Nanobody variants against UPF0758 protein CT0611

The surface covered by this nanobody on UPF0758 protein CT0611, from Chlorobaculum tepidum, combined helices, strands and loops, and brought together residues from both ends of the target sequence. All structures and outcomes described here were computed, and none was measured.

Target sequence: MNLKVKGARDVFEYMKGRIPDETKEHLFVLFLSTKNQILRHETITIGTLTASLIHPREIFKAAIRESAHSIILVHNHPSGDVQPSNADKQVTSILKKAGDLLQIELLDHVIVGNNDWFSFRDHALL

Starting nanobody (VHH, 117 residues): QLQLVESGGGLVQAGGSLRLSCTASGSIAAMGWFRQGPGKEREFVASITGINGSTFYVDSVKGRFTISRDNAKNTLYLQMNSLKSEDTAVYYCAATDHGYEYDYDHWGKGTRVTVSS

Modelled complex:
């Protein structure tokens, strides 16, 4: 049965135990149904996040294949500090624009760290 | 039902300071301050979320405004320093537990801040 997410806390809880190596930075995408149920997630990158490593075409190709209504980005900061970097903001902006054009909303970007999270949506960055 | 009550607004000279308070009737997962200036749409000012109270500020208030909370009193604060005329607005306290189903879904009635030159 697919988990429904109501807010960033649910995304944080979903990611517990699902990050293979917390000493490395991972970027994930969650594909959501019209009812905000997680259909599945996919690892996009492992290693330091830069905007040049993000390919909207590949992310949204997967979203279309999954028939996703919306997506959520999740990544971890191995340091435990959940404040967004400039690269995090750039990646979010690029994928927001692509999602708006394709009508597959980027609902949130959630950074997870040492027993805490930061939500772009809750902080009005989305 | 959760209720949010703002206080601390008033008239202040440019360069002055005010502290806004927002008292909640219950616990709150995500809280923030928004403002609406004359003839403008409501805009985000600052937010505080998470277990450790992670904060975020709109660029125009960074270094001048400080958001904080007192969980024992269910109270959110906004310390506003070095006020400018463009900070004139009605300031709203807002909260949510369900940000993907609702935007901020609990709002106060607002407190007016007027900054005179």
């Amino acid at each position: 049965m697919n988990l429904k997410v109501k807010g960033a806390r649910d995304v944080f809880e979903y990611m517990k135990g699902r990050i293979p190596d917390e000493t490395k930075e991972h970027l994930f995408v969650l594909f959501l149904s019209t009812k905000n149920q997680i259909l599945r997630h996919e690892t996009i990158t492992i290693g330091t996040l830069t905007a040049s490593l993000i390919h909207p075409r590949e992310i949204f190709k997967a979203a279309i294949r999954e028939s996703a209504h919306s997506i959520i980005l999740v990544h971890n900061h191995p340091s435990g500090d959940v404040q967004p970097s400039n690269a995090d903001k750039q990646v979010t902006s690029i994928l927001k624009k692509a999602g708006d054009l394709l009508q597959i909303e980027l609902l949130d970007h959630v950074i997870v760290g040492n027993n805490d999270w930061f939500s772009f949506r809750d902080h009005a960055l989305l | 039902q959760l209720q949010l009550v703002e206080s601390g607004g008033g008239l202040v000279q440019a360069g002055g300071s005010l502290r806004l308070s927002c008292t909640a009737s219950g616990s709150i997962a995500a809280m923030g301050w928004f403002r609406q200036g004359p003839g403008k749409e409501r805009e985000f000012v600052a937010s505080i979320t998470g277990i450790n109270g992670s904060t975020f500020y709109v660029d125009s208030v960074k270094g001048r405004f400080t958001i904080s909370r007192d969980n024992a009193k269910n109270t959110l604060y906004l310390q506003m320093n070095s006020l400018k005329s463009e900070d004139t607005a009605v300031y709203y306290c807002a909260a949510t537990d369900h940000g993907y189903e609702y935007d901020y879904d609990h709002w106060g009635k607002g407190t007016r801040v007027t900054v005179s030159s």

The target site included A8 to V11, K89 and R121 to H123 in helices, I72, D108, W117 and F118 in strands, and V5 to G7, Q83, P84, D116, A124 and L125 in loops. Numbering is sequential along each chain and follows no antibody scheme. Each mutant was made from, and compared with, the best design up to that point, called the baseline.

Mutant 1. Once N52->Y was in the binder sequence, predicted affinity was lower. Neither the starting design nor the mutant could be placed reliably on the target, so no contacts were available to explain the result. The starting design remained the baseline.

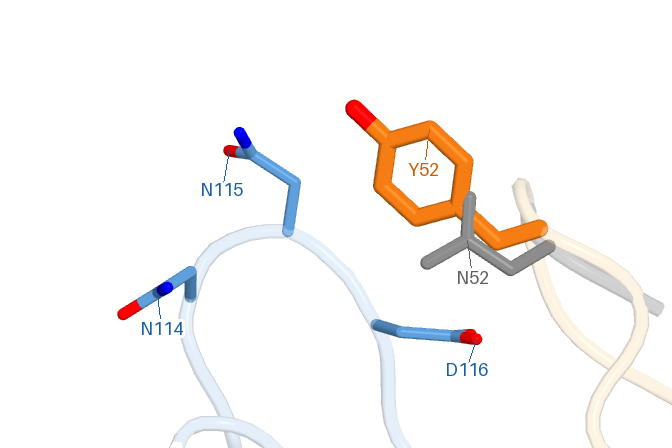
Binder edit N52->Y with target N114, N115 and D116, showing the old side chain in gray, the new one in orange and target residues in blue. Here and below, any dashes link polar atoms that lie close in one sampled model; the description keeps to bonds found in a majority of the models.

Mutant 2. Versus the baseline, I51->E was predicted to bind about equally well. With isoleucine the binding geometry had been uncertain, whereas the glutamate lay against target R9 and W117. These contacts brought no clear advantage, and the edit was not kept.

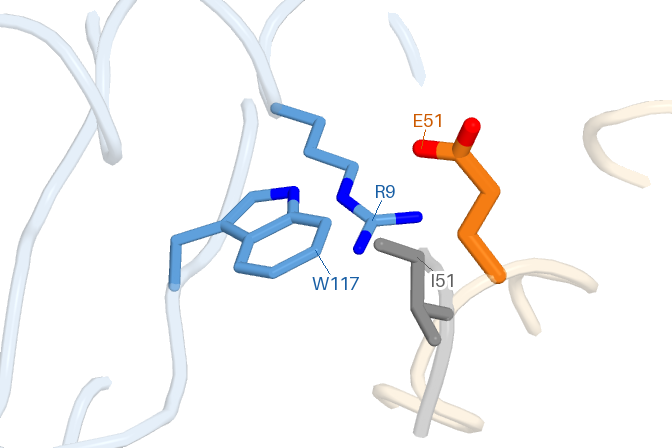
I51->E with target R9 and W117, the old binder superimposed on the new pose.

Mutant 3. According to the model, I51->D likely enhanced binding. In place of an isoleucine with no dependable position, the aspartate rested against target W117. Glutamate carried the same charge without the same benefit, which suggested that the shorter side chain fitted better here. D51 was carried forward.

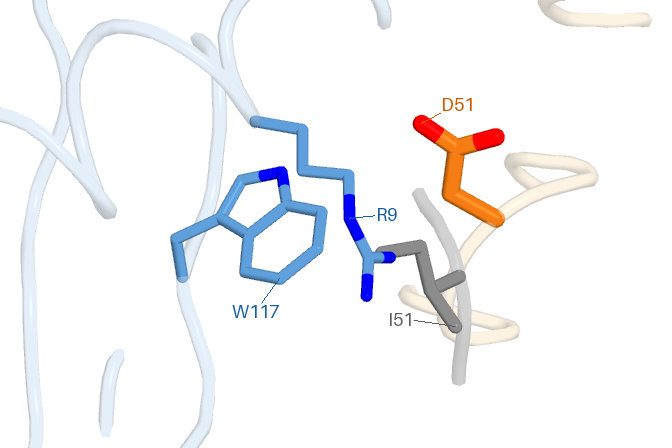
I51->D with target R9 and W117, the old binder overlaid on the new pose.

Mutant 4. Once G99->Y was made, the binder was expected to grip the target more loosely than the baseline did. The glycine had only grazed target K6 and R121, and with tyrosine the complex was no longer well defined. The binder loop may have needed the small size or backbone freedom of glycine, which was retained.

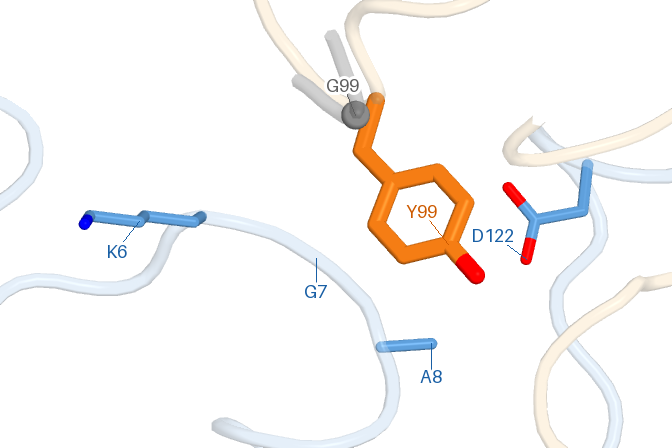
G99->Y with target K6, G7, A8 and D122.

Mutant 5. Against the target, the D51->Y variant performed worse than the baseline in the prediction. The aspartate had contacted target W117, but the mutant had no reliable placement. Although aromatic rings can stack on tryptophan, this result again pointed to a preference for a short polar side chain, and D51 stayed.

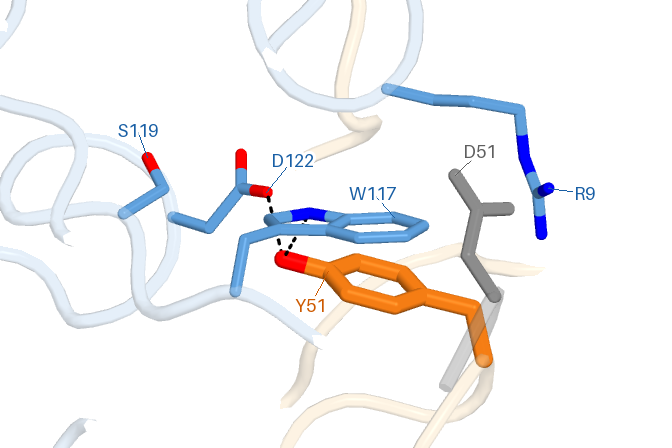
D51->Y with target R9, W117, S119 and D122.

Mutant 6. When A29->Y + F56->Y was introduced, modelled binding improved. Binder A29 had made no lasting contact, whereas Y29 reached target D122, lying against it and forming a hydrogen bond. Binder Y56 preserved the contacts of phenylalanine with target P84, K89, F118, H123 and L125 and added a hydrogen bond to K89, presumably through its hydroxyl. Either new bond could have contributed, and both edits entered the baseline.

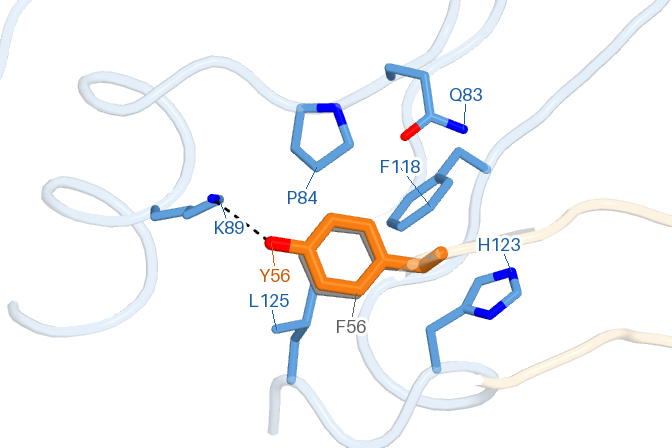
F56->Y with target Q83, P84, K89, F118, H123 and L125.

Mutant 7. With T49->S + N52->I + D103->E in the sequence, predicted affinity was far lower. In the baseline, binder T49 touched target D122, and binder D103 formed a salt bridge with target R121. Binder N52 lay against target W117 and hydrogen-bonded to its backbone and to target D116. The mutant could not be positioned with confidence. An isoleucine side chain cannot form hydrogen bonds, a plausible cause, but the lost methyl group at 49 or the longer acid at 103 may also have mattered. The edits were discarded.

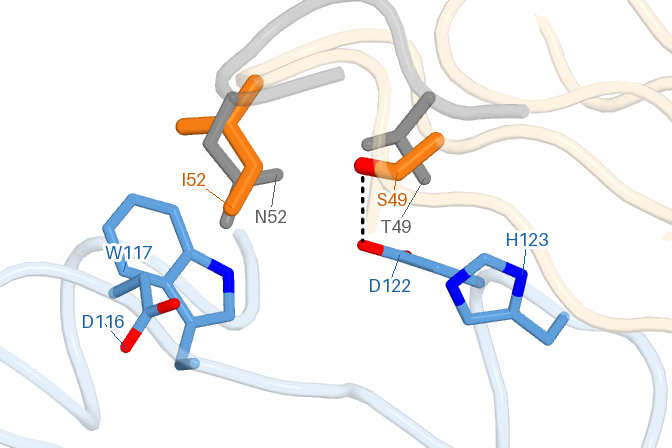
N52->I and T49->S with target D116, W117, D122 and H123.

Mutant 8. Relative to the baseline, Y56->W + H98->D + Y100->S was computed to bind far worse. Binder Y100 had nestled among target V5, K6, G7, V11, I72, L107, D108 and R121, with hydrogen bonds to D108 and the A8 backbone, and from its own backbone to K6 and R121. Binder Y56 had occupied the patch around target F118, while H98 had no stable partner. No trustworthy complex emerged for the mutant. Removing the Y100 ring was a likely cost, though it could not be separated from the added bulk at 56 or the charge at 98. The baseline was unchanged.

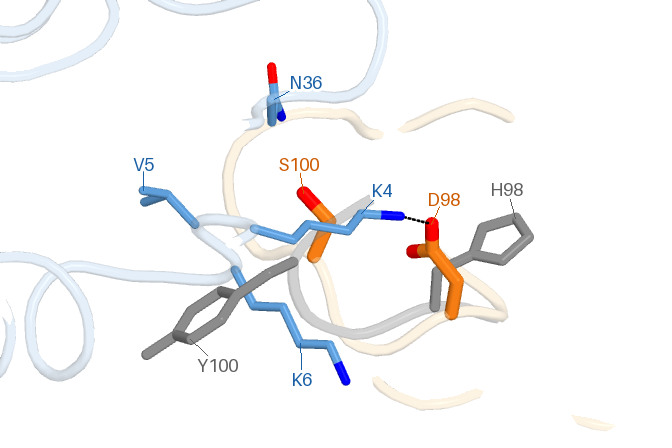
Y100->S and H98->D with target K4, V5, K6 and N36, the old binder superimposed on the new pose.

Mutant 9. The model indicated that Y29->D + Y56->F likely diminished binding. Binder D29 lost the hold that tyrosine had on target D122, as might be expected of a shorter residue with the same charge as its partner. F56 kept the ring contacts but lacked the hydrogen bond to target K89. Elsewhere, binder T49 left target D122, while binder D51 gained a salt bridge with target R9 and the binder Y102 backbone bonded to target R121. The gains apparently did not offset the losses, and both tyrosines were retained.

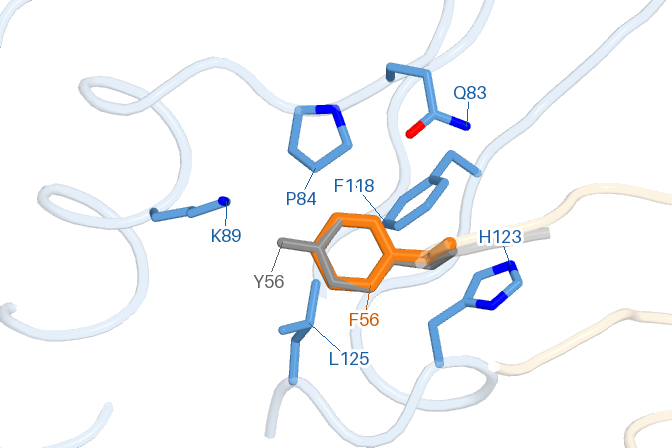
Y56->F with target Q83, P84, K89, F118, H123 and L125.

Mutant 10. Once N52->H + T96->R + H98->Y was made, the binder was predicted to grip the target far more tightly than the baseline did. Neither T96 nor H98 had engaged the target consistently. Y98 now lay along target K6, G7 and R9, with hydrogen bonds to the backbone of G7, R9 and D10 and to the D10 side chain. R96 formed a salt bridge with target D122, although it also approached the positive target R121, as binder K62 did target K89. H52 kept the interactions of asparagine with target W117 but not the bond to D116. The new contacts at 96 and 98 offered the likeliest explanation, but no edit was tested alone. All three were carried forward.

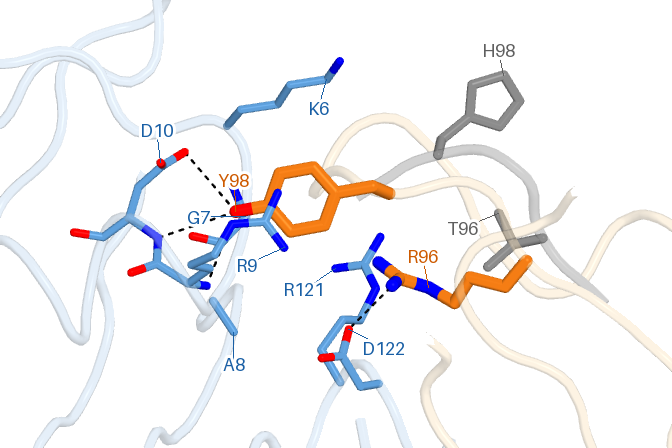
H98->Y and T96->R with target K6 to D10, R121 and D122.

Mutant 11. The S47->R + H52->N variant performed far worse than the baseline in modelled binding. Binder S47 had hydrogen-bonded to target H123, whereas arginine touched D122 and H123 and bonded to the D122 backbone instead. N52 recovered the bond to target D116 and kept that to the W117 backbone, but lacked the close packing of histidine on W117. Binder Y29 and T49 no longer pressed against target D122, and binder T55 lost its backbone bond to target Q83. The long arginine may have crowded its neighbours, although the reversion at 52 could have shared responsibility. Neither edit was kept.

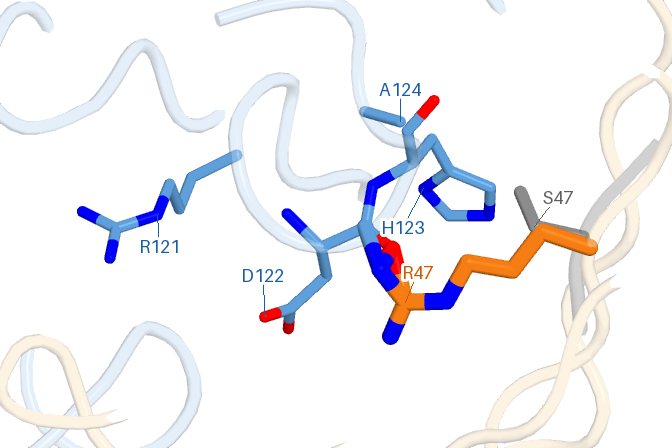
S47->R with target R121, D122, H123 and A124.

Mutant 12. When D51->Y + H52->Y + Y100->V was introduced, computed binding weakened. Position 51 exchanged a salt bridge with target R9 for packing against R9 and W117. Y52 stayed against target W117, trading the bond to its backbone for bonds to W117 and D122. V100 preserved the main-chain bonds to target K6 and R121 and touched L107, but lost the broad packing of tyrosine and its bonds to A8 and D108. Binder Y56 and Y98 also lost packing against target K89 and R9, respectively. Valine probably underfilled its site, though its effect was not isolated. The baseline stood.

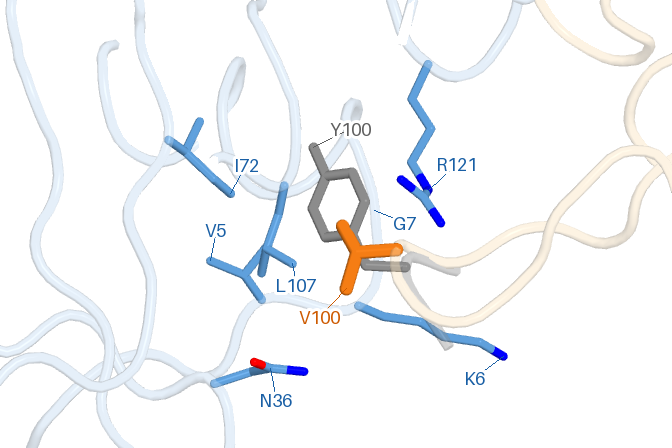
Y100->V with target V5, K6, G7, N36, I72, L107 and R121.

Mutant 13. With D51->Q + T55->H in the sequence, expected affinity was essentially unchanged. Q51 gave up the salt bridge with target R9 and found no regular partner. Binder D103 also lost its bridge to target R121, while binder K62 no longer sat near the like-charged target K89. H55 bonded to target Q83 through its backbone just as threonine had, which may explain why that swap was tolerated. The two salt bridges appeared dispensable in this setting. The edits were not adopted.

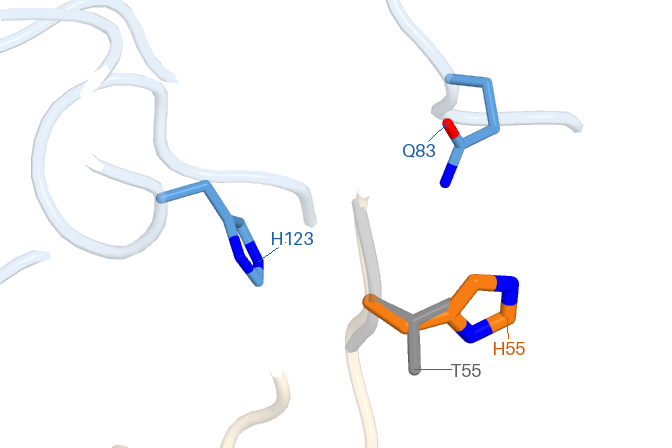
T55->H with target Q83 and H123.

Mutant 14. Versus the baseline, Y102->Q was predicted to bind about as well. The tyrosine had only brushed target R121, and the glutamine bonded to that residue through its own backbone. Binder R96 gained a bond to the R121 backbone but lost its salt bridge with target D122, and binder D103 lost its bridge to R121. These changes either balanced or counted for little, and Y102 was retained.

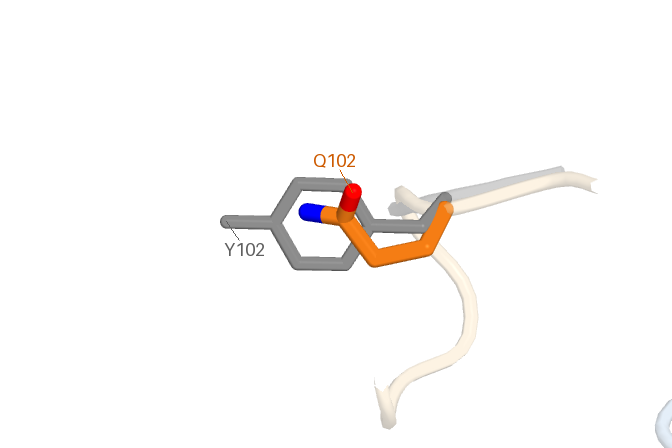
Close-up of binder edit Y102->Q.

The best design overall was mutant 10, which ranked far above the start in predicted binding and differed from it by A29->Y + I51->D + N52->H + F56->Y + T96->R + H98->Y. Its interface was modelled with confidence.

Final sequence: QLQLVESGGGLVQAGGSLRLSCTASGSIYAMGWFRQGPGKEREFVASITGDHGSTYYVDSVKGRFTISRDNAKNTLYLQMNSLKSEDTAVYYCAARDYGYEYDYDHWGKGTRVTVSS

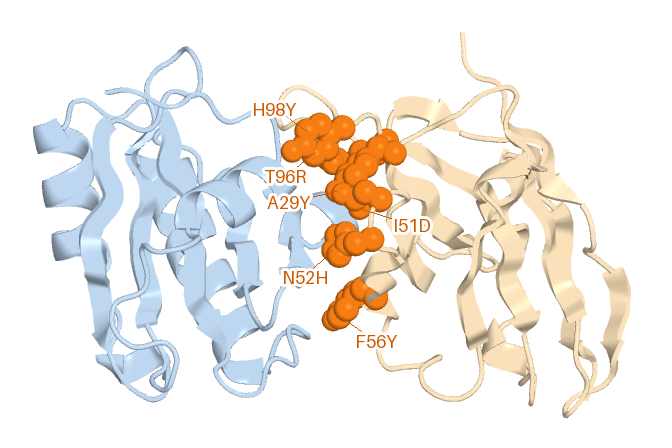
The whole final complex, with the target in pale blue, the binder in pale orange and the side chains that differ from the start as orange spheres.

Taken together, the predictions favored a binder that met this target with tyrosines able both to pack and to hydrogen-bond. Y100 spanned target K6, I72, D108 and R121, Y98 covered target K6 to D10, Y56 sat on the patch around target K89 and F118, and Y29 reached target D122. Polar binder residues supported them, with H52 at target W117, R96 at target D122 and a small serine at 47 beside target H123. Most of these preferences were inferred from combined edits. Single edits favored aspartate at binder position 51, although glutamine was later tolerated in a double mutant, and suggested that position 102 was permissive. The predictions disfavored tyrosine at 51, 52 or 99, along with combinations that shrank Y100, placed arginine at 47 or isoleucine at 52, or removed the tyrosines at 29 and 56.